# Side-chain edits in a nanobody directed at an Lrp/AsnC family regulator

The target was an Lrp/AsnC family transcriptional regulator from Pseudomonadota, or possibly one domain of it: MNDIDRKIIALLRDNARLPISELAKKTGVSRVTLQKRIRLLESSGEIAGYTVRLKPQQDDRIRAWMSIAVEGNKAAAIIQDLRGEPAIATLHTTNGRWDILVEIHCDTLGKFDSLLGRIRRIPGVANSETSILLSTRKV

The starting binder was a 117-residue nanobody (VHH): EVQLVESGGGLVQPGRSLTLSCAASGFTIIYKLMGWYRQAPGKQRELVAAIQLGKTVYADSVKGRFTISRDNAKNSIYLQMNSLRPEDTALYYCAAFFAGKGGGDYWGQGTQVTVSS

Folding the sequences together gives this model.
Amino acid sequence: MNDIDRKIIALLRDNARLPISELAKKTGVSRVTLQKRIRLLESSGEIAGYTVRLKPQQDDRIRAWMSIAVEGNKAAAIIQDLRGEPAIATLHTTNGRWDILVEIHCDTLGKFDSLLGRIRRIPGVANSETSILLSTRKV
Amino acid sequence: EVQLVESGGGLVQPGRSLTLSCAASGFTIIYKLMGWYRQAPGKQRELVAAIQLGKTVYADSVKGRFTISRDNAKNSIYLQMNSLRPEDTALYYCAAFFAGKGGGDYWGQGTQVTVSS
């Protein structure tokens, strides 16, 4: 991937609906060349697809991060259990004081509390800490 | 040693108000998720309100009637309970949502609220 391709991708990341004429002006590359480069980026899979960003919704749901420390060699079993949990939006392994990080989305405080209690009771969960997400400053 | 001490419970008539207090020691509450649980006889413990920084969340059963707040200078959280009903009768516990495996205890002893004529 060359420098002009990187510039095309950067401009499309900011606005994928830029007219080809504006892309040409911003890149200093002819319209024909841009169409060829974009087509190649799409066919090669360098551009896997396009999507839309929606305005953040008024958040009535509880969103939280939970850090989990695992005792012994039980991480795989705990991860298997957590992967089946619908309220867990993302699950990550990490290094250091904590072993597993999960992002939780719950509709009600009761469901949130039940999930925290259930996770704490999974065999091998040694410690946990939860922080409710206040706001998202970058997506 | 982490300690949470609840106070302000009592006997009140339906429709009246009561304010619970929870003083924390052994940690600072500033960035911690804190909450109030209640447990009525023969029922499971229910989380009714939680607060972290400026964000509050409530159980549907108390939304609009209860307000959780905190005072960082006093290292304390509060539960203002308005329009009390007999169904609000319970032992109310303050809680902190972090786990210290060695400490083990995130709940206080509780303060009794009884709503009755």
């Amino acid at each position: 991937m060359n420098d002009i391709d990187r510039k095309i991708i950067a401009l499309l990341r900011d606005n994928a609906r830029l007219p080809i004429s504006e892309l040409a002006k911003k890149t200093g590359v002819s319209r024909v060349t841009l169409q060829k480069r974009i087509r190649l980026l799409e066919s090669s899979g360098e551009i896997a697809g396009y999507t839309v960003r929606l305005k953040p919704q008024q958040d009535d749901r509880i969103r939280a991060w939970m850090s989990i420390a695992v005792e012994g060699n039980k991480a795989a079993a705990i991860i298997q259990d957590l992967r089946g949990e619908p309220a867990i939006a993302t699950l990550h392994t990490t290094n250091g004081r904590w072993d597993i990080l999960v992002e939780i989305h719950c509709d009600t405080l009761g469901k949130f509390d039940s999930l925290l209690g259930r996770i704490r009771r999974i065999p091998g969960v040694a410690n946990s800490e939860t922080s409710i997400l206040l706001s998202t400053r970058k997506v | 040693e982490v300690q949470l001490v609840e106070s302000g419970g009592g006997l009140v008539q339906p429709g009246r108000s009561l304010t619970l207090s929870c003083a924390a020691s052994g940690f600072t509450i500033i960035y911690k998720l804190m909450g109030w649980y209640r447990q009525a006889p023969g029922k499971q413990r229910e989380l009714v309100a939680a607060i972290q920084l400026g964000k509050t969340v409530y159980a549907d059963s108390v939304k609009g009637r209860f307000t959780i707040s905190r005072d960082n200078a006093k290292n304390s959280i509060y539960l203002q309970m308005n329009s009390l009903r007999p169904e609000d009768t319970a032992l109310y516990y303050c809680a902190a949502f972090f786990a210290g495996k060695g400490g083990g205890d995130y709940w206080g002893q509780g303060t009794q609220v009884t709503v009755s004529s």

The site combined a helical surface of the target (L109, F112, D113 and L116), strand residues (I62 and the stretch from S128 to I132) and the loop residue L134. All three CDR loops of the binder contacted it, as did framework residues Y37 and L47. Numbering is sequential along each chain and follows no antibody scheme.

No binding was measured, and every structure and outcome described here is a prediction. Each design was built from and compared with the best one so far, called the reference, which at first was the starting binder.

## 1. F97→L

In the reference, F97 of CDR3 packed against target L116. The F97→L variant was predicted to bind less tightly. It could not be placed on the target with confidence, so its contacts were unknown. Leucine is hydrophobic but smaller than phenylalanine, and it may have covered the helix less fully.

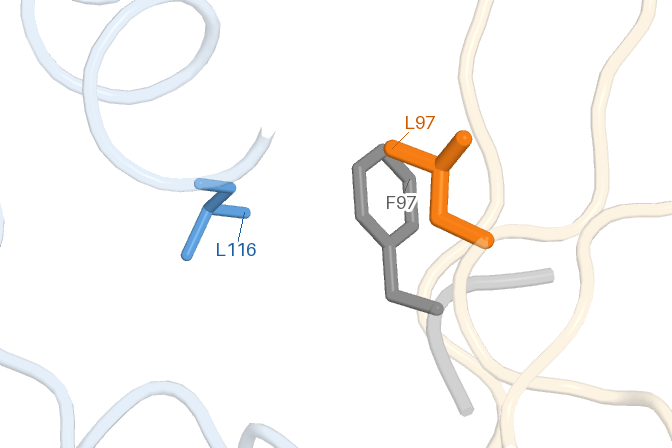
Close-up of F97→L beside target L116, with the old side chain in gray, the new one in orange and the target in blue. The close-ups each come from a single predicted structure, whose polar contacts are dashed; the description keeps to bonds found in a majority of the models.

## 2. F97→H

The same phenylalanine, lying against target L116, was changed to histidine. According to the model, this edit likely diminished binding. No reliable pose emerged. Histidine is a flat ring, but a smaller and more polar one, and was probably a poorer partner for a leucine side chain.

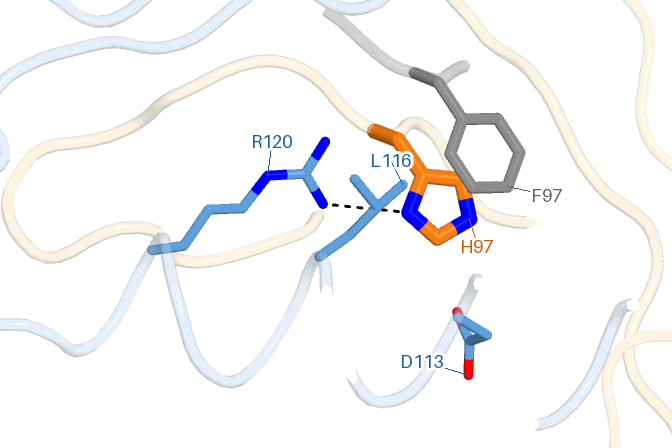
F97→H, shown with target D113, L116 and R120.

## 3. K101→R

K101 in CDR3, which made no consistent contact with the target, became arginine. With this edit, predicted affinity was preserved, and the reference stayed as it was. R101 also found no lasting partner, although a backbone hydrogen bond appeared between binder G103 and target A126. Exchanging one positive side chain for another at an unengaged position seemed to matter little.

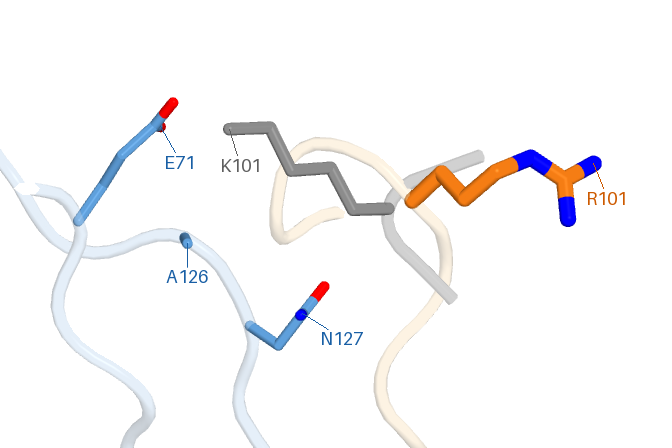
K101→R, shown with target E71, A126 and N127.

## 4. Q52→L + L53→F

Two CDR2 residues were changed together. Q52 had packed against target S131 and hydrogen-bonded to the backbone of target I132, while L53 had rested on target L134. The prediction flagged a possible loss of affinity. The binding pose was uncertain, and the effects of the two edits could not be separated. One plausible cost was that leucine has no side-chain amide with which to bond to the target backbone.

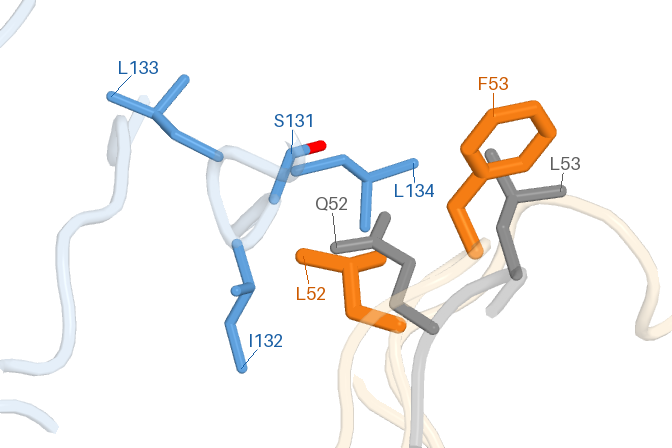
Q52→L + L53→F, laid onto the reference pose, with target S131, I132, L133 and L134.

## 5. L53→V

Binder L53, in contact with target L134, was shortened to valine. The modelled interface was plausibly as stable as before, and the edit was not carried forward. The pose was too uncertain to show whether valine still reached L134, but the outcome suggested that the full length of leucine was not needed.

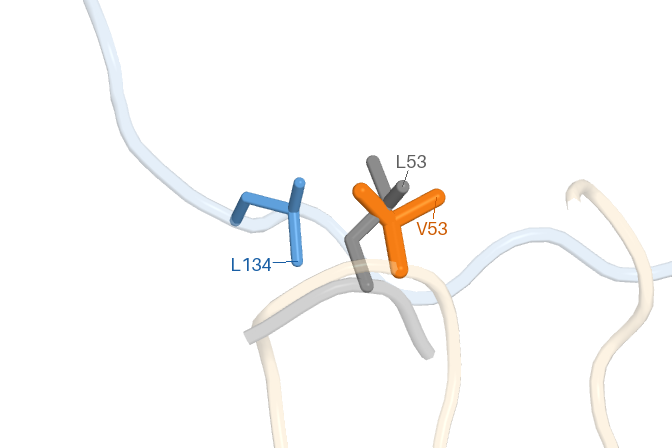
L53→V, shown beside target L134.

## 6. Y106→F

Y106, at the end of CDR3, had no steady contact with the target, and the edit removed only its hydroxyl group. This variant was predicted to bind more tightly and became the reference.

F106 did not engage the target either, but backbone hydrogen bonds appeared from binder F97 to target T130 and from binder G103 to target A126. The benefit was therefore probably indirect, perhaps a better seating of CDR3 along the target strand. The G103 bond alone was an unlikely explanation, since it had brought no gain in design 3.

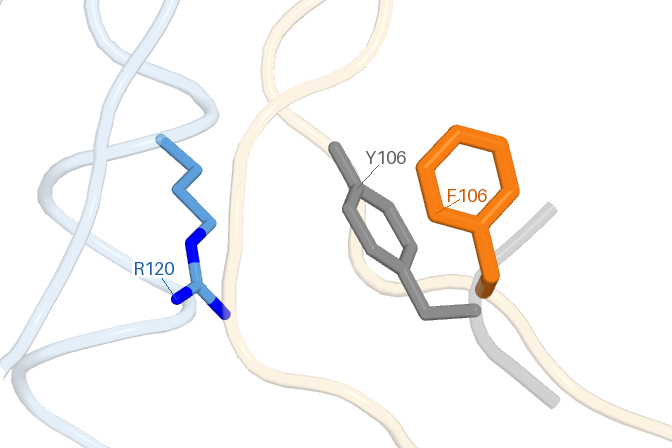
Y106→F, shown with target R120.

## 7. F98→I + D105→Q

Both edits lay in CDR3. In the new reference, F98 packed against target E129, and D105 formed a salt bridge with target R120. The model indicated that the pair likely diminished binding by a large margin, and it gave no dependable pose. An aromatic contact and a charge pair had been removed at once, so this design alone could not apportion the loss.

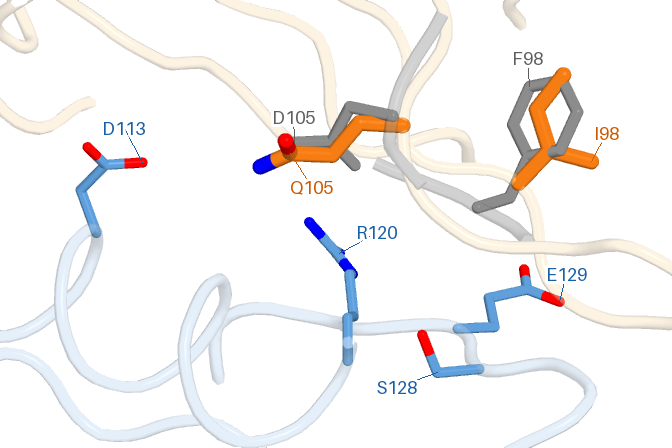
F98→I + D105→Q, laid onto the reference pose, with target D113, R120, S128 and E129.

## 8. F97→P

Proline replaced binder F97, which now both touched target L116 and shared a backbone hydrogen bond with target T130. With this edit, predicted affinity fell steeply. The variant had no well-defined placement on the target. Proline lacks a backbone NH and fits poorly into paired strands, so it may have disturbed the backbone pairing as well as removing the aromatic ring.

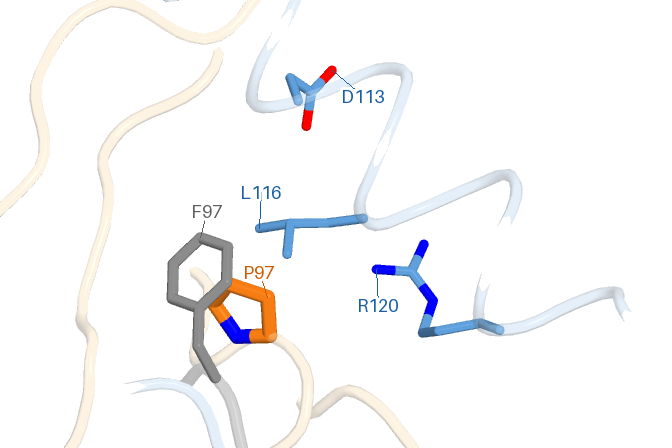
F97→P, shown with target D113, L116 and R120.

## 9. K32→Y + K55→L

Two lysines were replaced with uncharged residues. K32 in CDR1 had formed a salt bridge with target E129, and K55 in CDR2 had lain against target I132 and L134. The prediction pointed to a possible large loss of affinity. The new contacts could not be established. Loss of the charge pair with E129 was a reasonable suspect, but neither edit was examined alone.

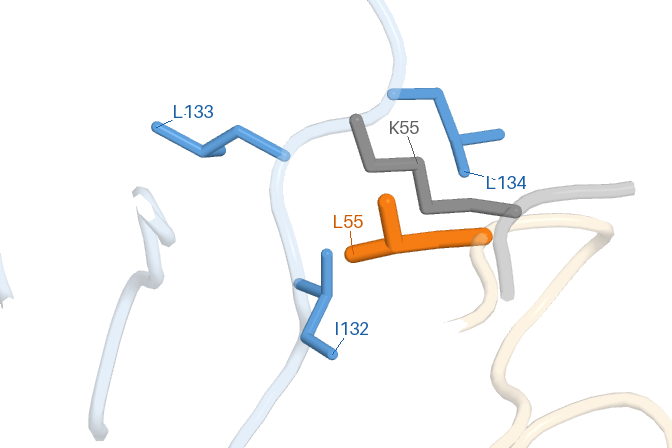
K55→L, laid onto the reference pose, with target I132, L133 and L134.

## 10. D105→Q

Binder D105, the salt-bridge partner of target R120, was changed to glutamine with no accompanying edit. The modelled interface was plausibly far less stable, and no trustworthy pose was obtained. This edit was thus sufficient for a large loss like that of design 7. In this particular background, the binder may have depended on the charge pair to hold its position.

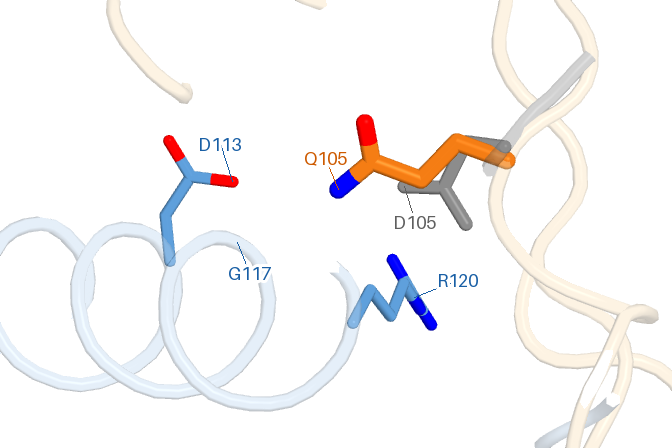
D105→Q, laid onto the reference pose, with target D113, G117 and R120.

## 11. F98→I

The other edit from design 7 was also made alone, replacing the binder ring that lay against target E129. The F98→I variant was predicted to bind less tightly than the reference. I98 only grazed target S128, and both backbone hydrogen bonds gained in design 6 disappeared. In this setting, the branched side chain appeared to loosen the fit of CDR3 along the target strand.

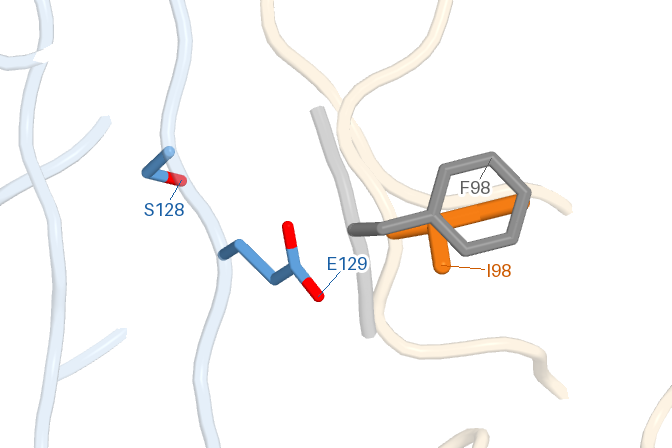
F98→I, shown with target S128 and E129.

## 12. V57→L + D105→Q

V57 in CDR2, which touched target I62 and L109, was lengthened to leucine, and D105, paired with target R120, again became glutamine. According to the model, the combination likely enhanced binding. It became the reference, with Y106→F retained.

L57 kept both of valine's contacts and also reached target I132. Q105 hydrogen-bonded to R120 and packed against it, while binder A99 lost a contact with target N127. This design differed from design 10 only by V57→L, so leucine made the difference when Q105 was present. Fuller hydrophobic packing may have anchored the binder well enough for a neutral partner of R120 to serve. Whether glutamine was any better than aspartate alongside L57 was not tested.

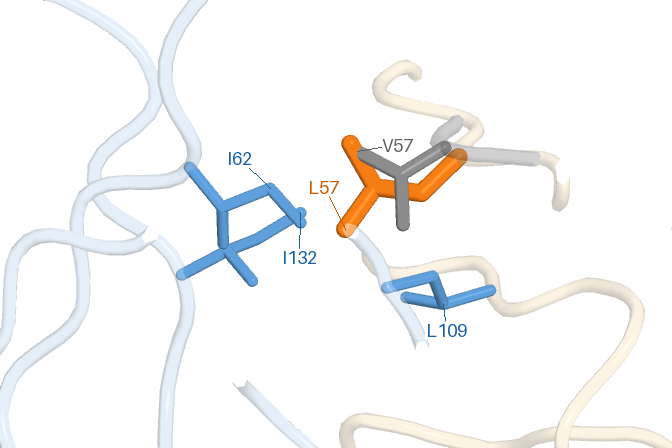
V57→L, shown with target I62, L109 and I132.

## 13. F98→I

Binder F98 still packed against target E129 in the reference carrying L57 and Q105, and it was again changed to isoleucine. Here predicted affinity climbed, and the design became the reference.

I98 made only glancing contact with target S128 and E129, but the surrounding loop engaged more closely. Binder A99 packed against target W98, the G100 backbone hydrogen-bonded to target N127, and the G103 backbone paired with that of target S128. The contrast with design 11 suggested that position 98 acted through the conformation of CDR3, with an effect that depended on the rest of the binder.

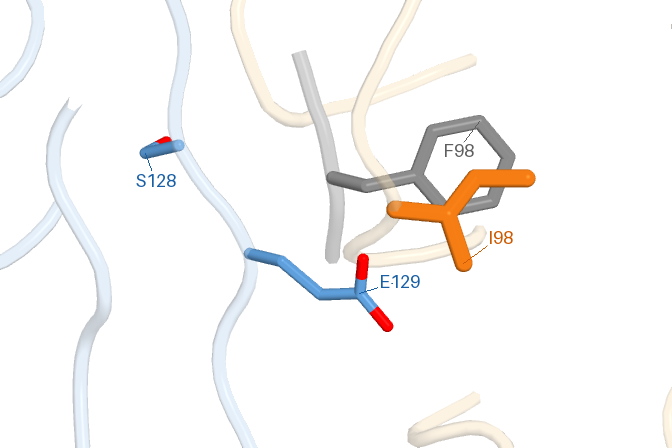
F98→I, shown beside target S128 and E129.

## 14. F97→W + G104→K

Two CDR3 residues were enlarged. F97 had contacted target L116 and the backbone of target T130, and the backbone of G104 had hydrogen-bonded to target N127. The prediction flagged a possible large drop in affinity.

W97 merely brushed target D113, L116 and R120, and K104 had no consistent partner. Elsewhere, binder K32 lost its salt bridge with target E129, and binder L33 lost contact with target F112. Binder Q52 gave up a hydrogen bond to target S131 and gained one to the T130 backbone. Such widespread changes suggested that added bulk had shifted the binder, though either edit could have been responsible.

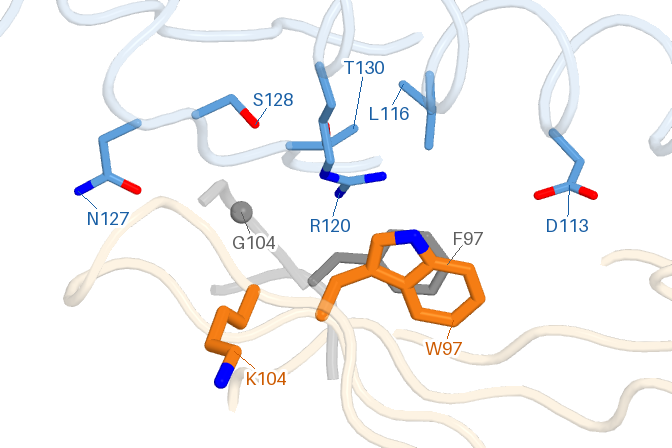
F97→W + G104→K, shown with target D113, L116, R120, N127, S128 and T130.

## 15. L53→Y

L53 in CDR2, resting on target L134, was replaced with tyrosine. The computed interface was plausibly as stable as before, and the reference was unchanged. Y53 packed against the same leucine. Together with design 5, this suggested a fairly open position that accepted smaller or larger side chains with some nonpolar surface.

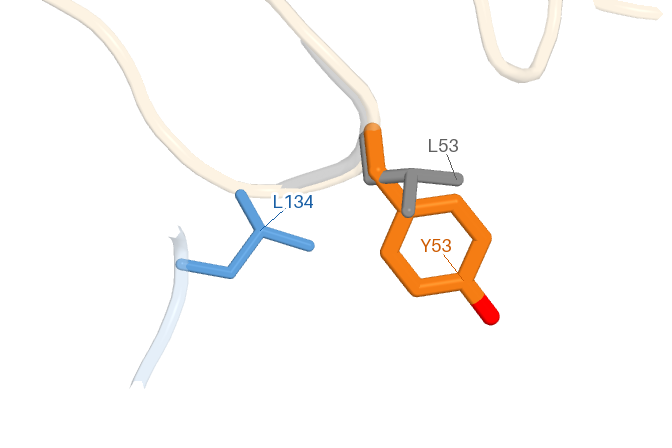
L53→Y, shown beside target L134.

## 16. L33→M

L33 in CDR1, which sat against target F112, T130 and I132, became methionine. The variant was predicted to bind about as tightly as the reference and was not carried forward. M33 touched the same residues, as might be expected of a flexible hydrophobic side chain of similar volume.

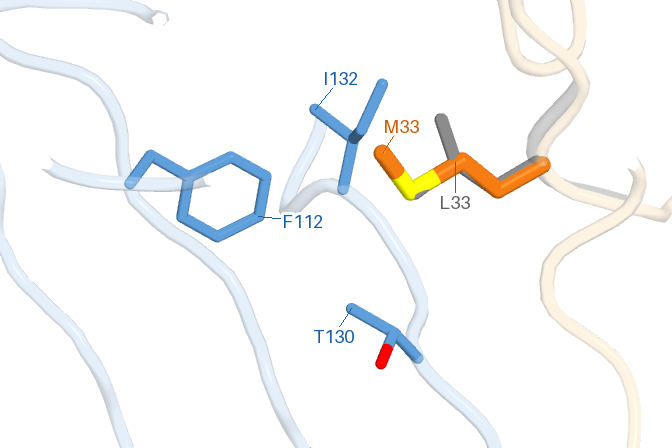
L33→M, shown with target F112, T130 and I132.

## 17. G104→S

Binder G104, whose backbone hydrogen-bonded to target N127, was changed to serine. By the model's account, the edit likely diminished binding greatly.

S104 made no lasting contact. The backbone bonds from binder F97 to target T130 and from binder G103 to target S128 were lost, as was the hydrogen bond from binder Q52 to target S131. Glycine can adopt backbone angles unfavorable to other residues, and the loop probably needed that freedom. This reading also fitted design 14, which had placed lysine here.

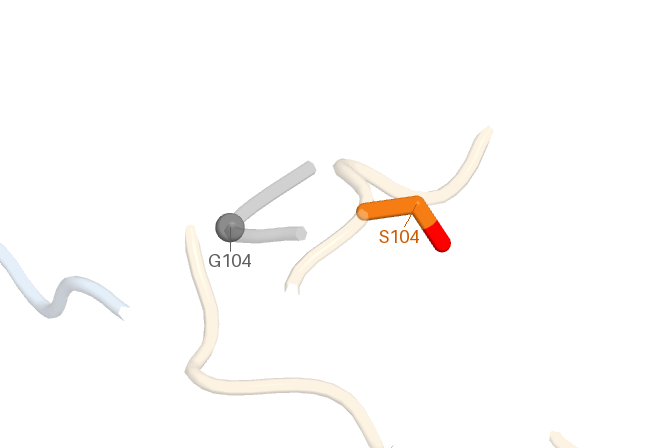
G104→S, with the reference binder laid onto the new pose and no target residue near enough to be drawn.

## The best design and the preferences of the site

The best design was design 13, carrying V57→L + F98→I + D105→Q + Y106→F: EVQLVESGGGLVQPGRSLTLSCAASGFTIIYKLMGWYRQAPGKQRELVAAIQLGKTLYADSVKGRFTISRDNAKNSIYLQMNSLRPEDTALYYCAAFIAGKGGGQFWGQGTQVTVSS

It was predicted to bind far better than the starting nanobody, and its interface was modelled with moderate confidence.

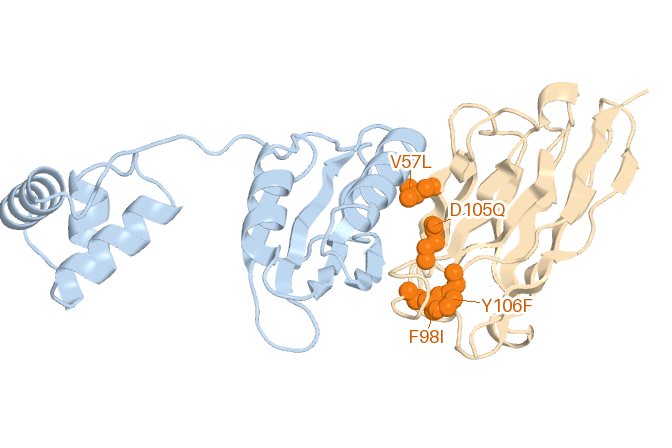
The whole final complex, with the target in pale blue, the binder in pale orange and the side chains that differ from the start as orange spheres.

The predictions favored a CDR3 that lay along target N127 to T130 and bonded to it through the backbones of F97, A99, G100, G103 and G104. Binder F106 and I98 seemed to support this arrangement indirectly, with I98 helping only once L57 and Q105 were present.

They also favored well-sized hydrophobic side chains beside that strand: phenylalanine at binder position 97 against target L116, leucine at 57 against target I62, L109 and I132, and leucine or methionine at 33 against target F112, T130 and I132. Polar contacts completed the modelled interface, pairing binder K32 with target E129, binder Q52 with target S131 and I132, and binder position 105 with target R120. Framework Y37 and L47 contacted the target helix but were never varied, while binder positions 53 and 101 tolerated the single edits tried.

The predictions argued against replacing binder G104, exchanging F97 for a smaller residue or proline, and introducing Q105 without L57. The paired edits at binder positions 52 and 53, 32 and 55, and 97 and 104 were also disfavored. Because the same edit could help in one background and hurt in another, these preferences applied most securely in the context in which they were computed.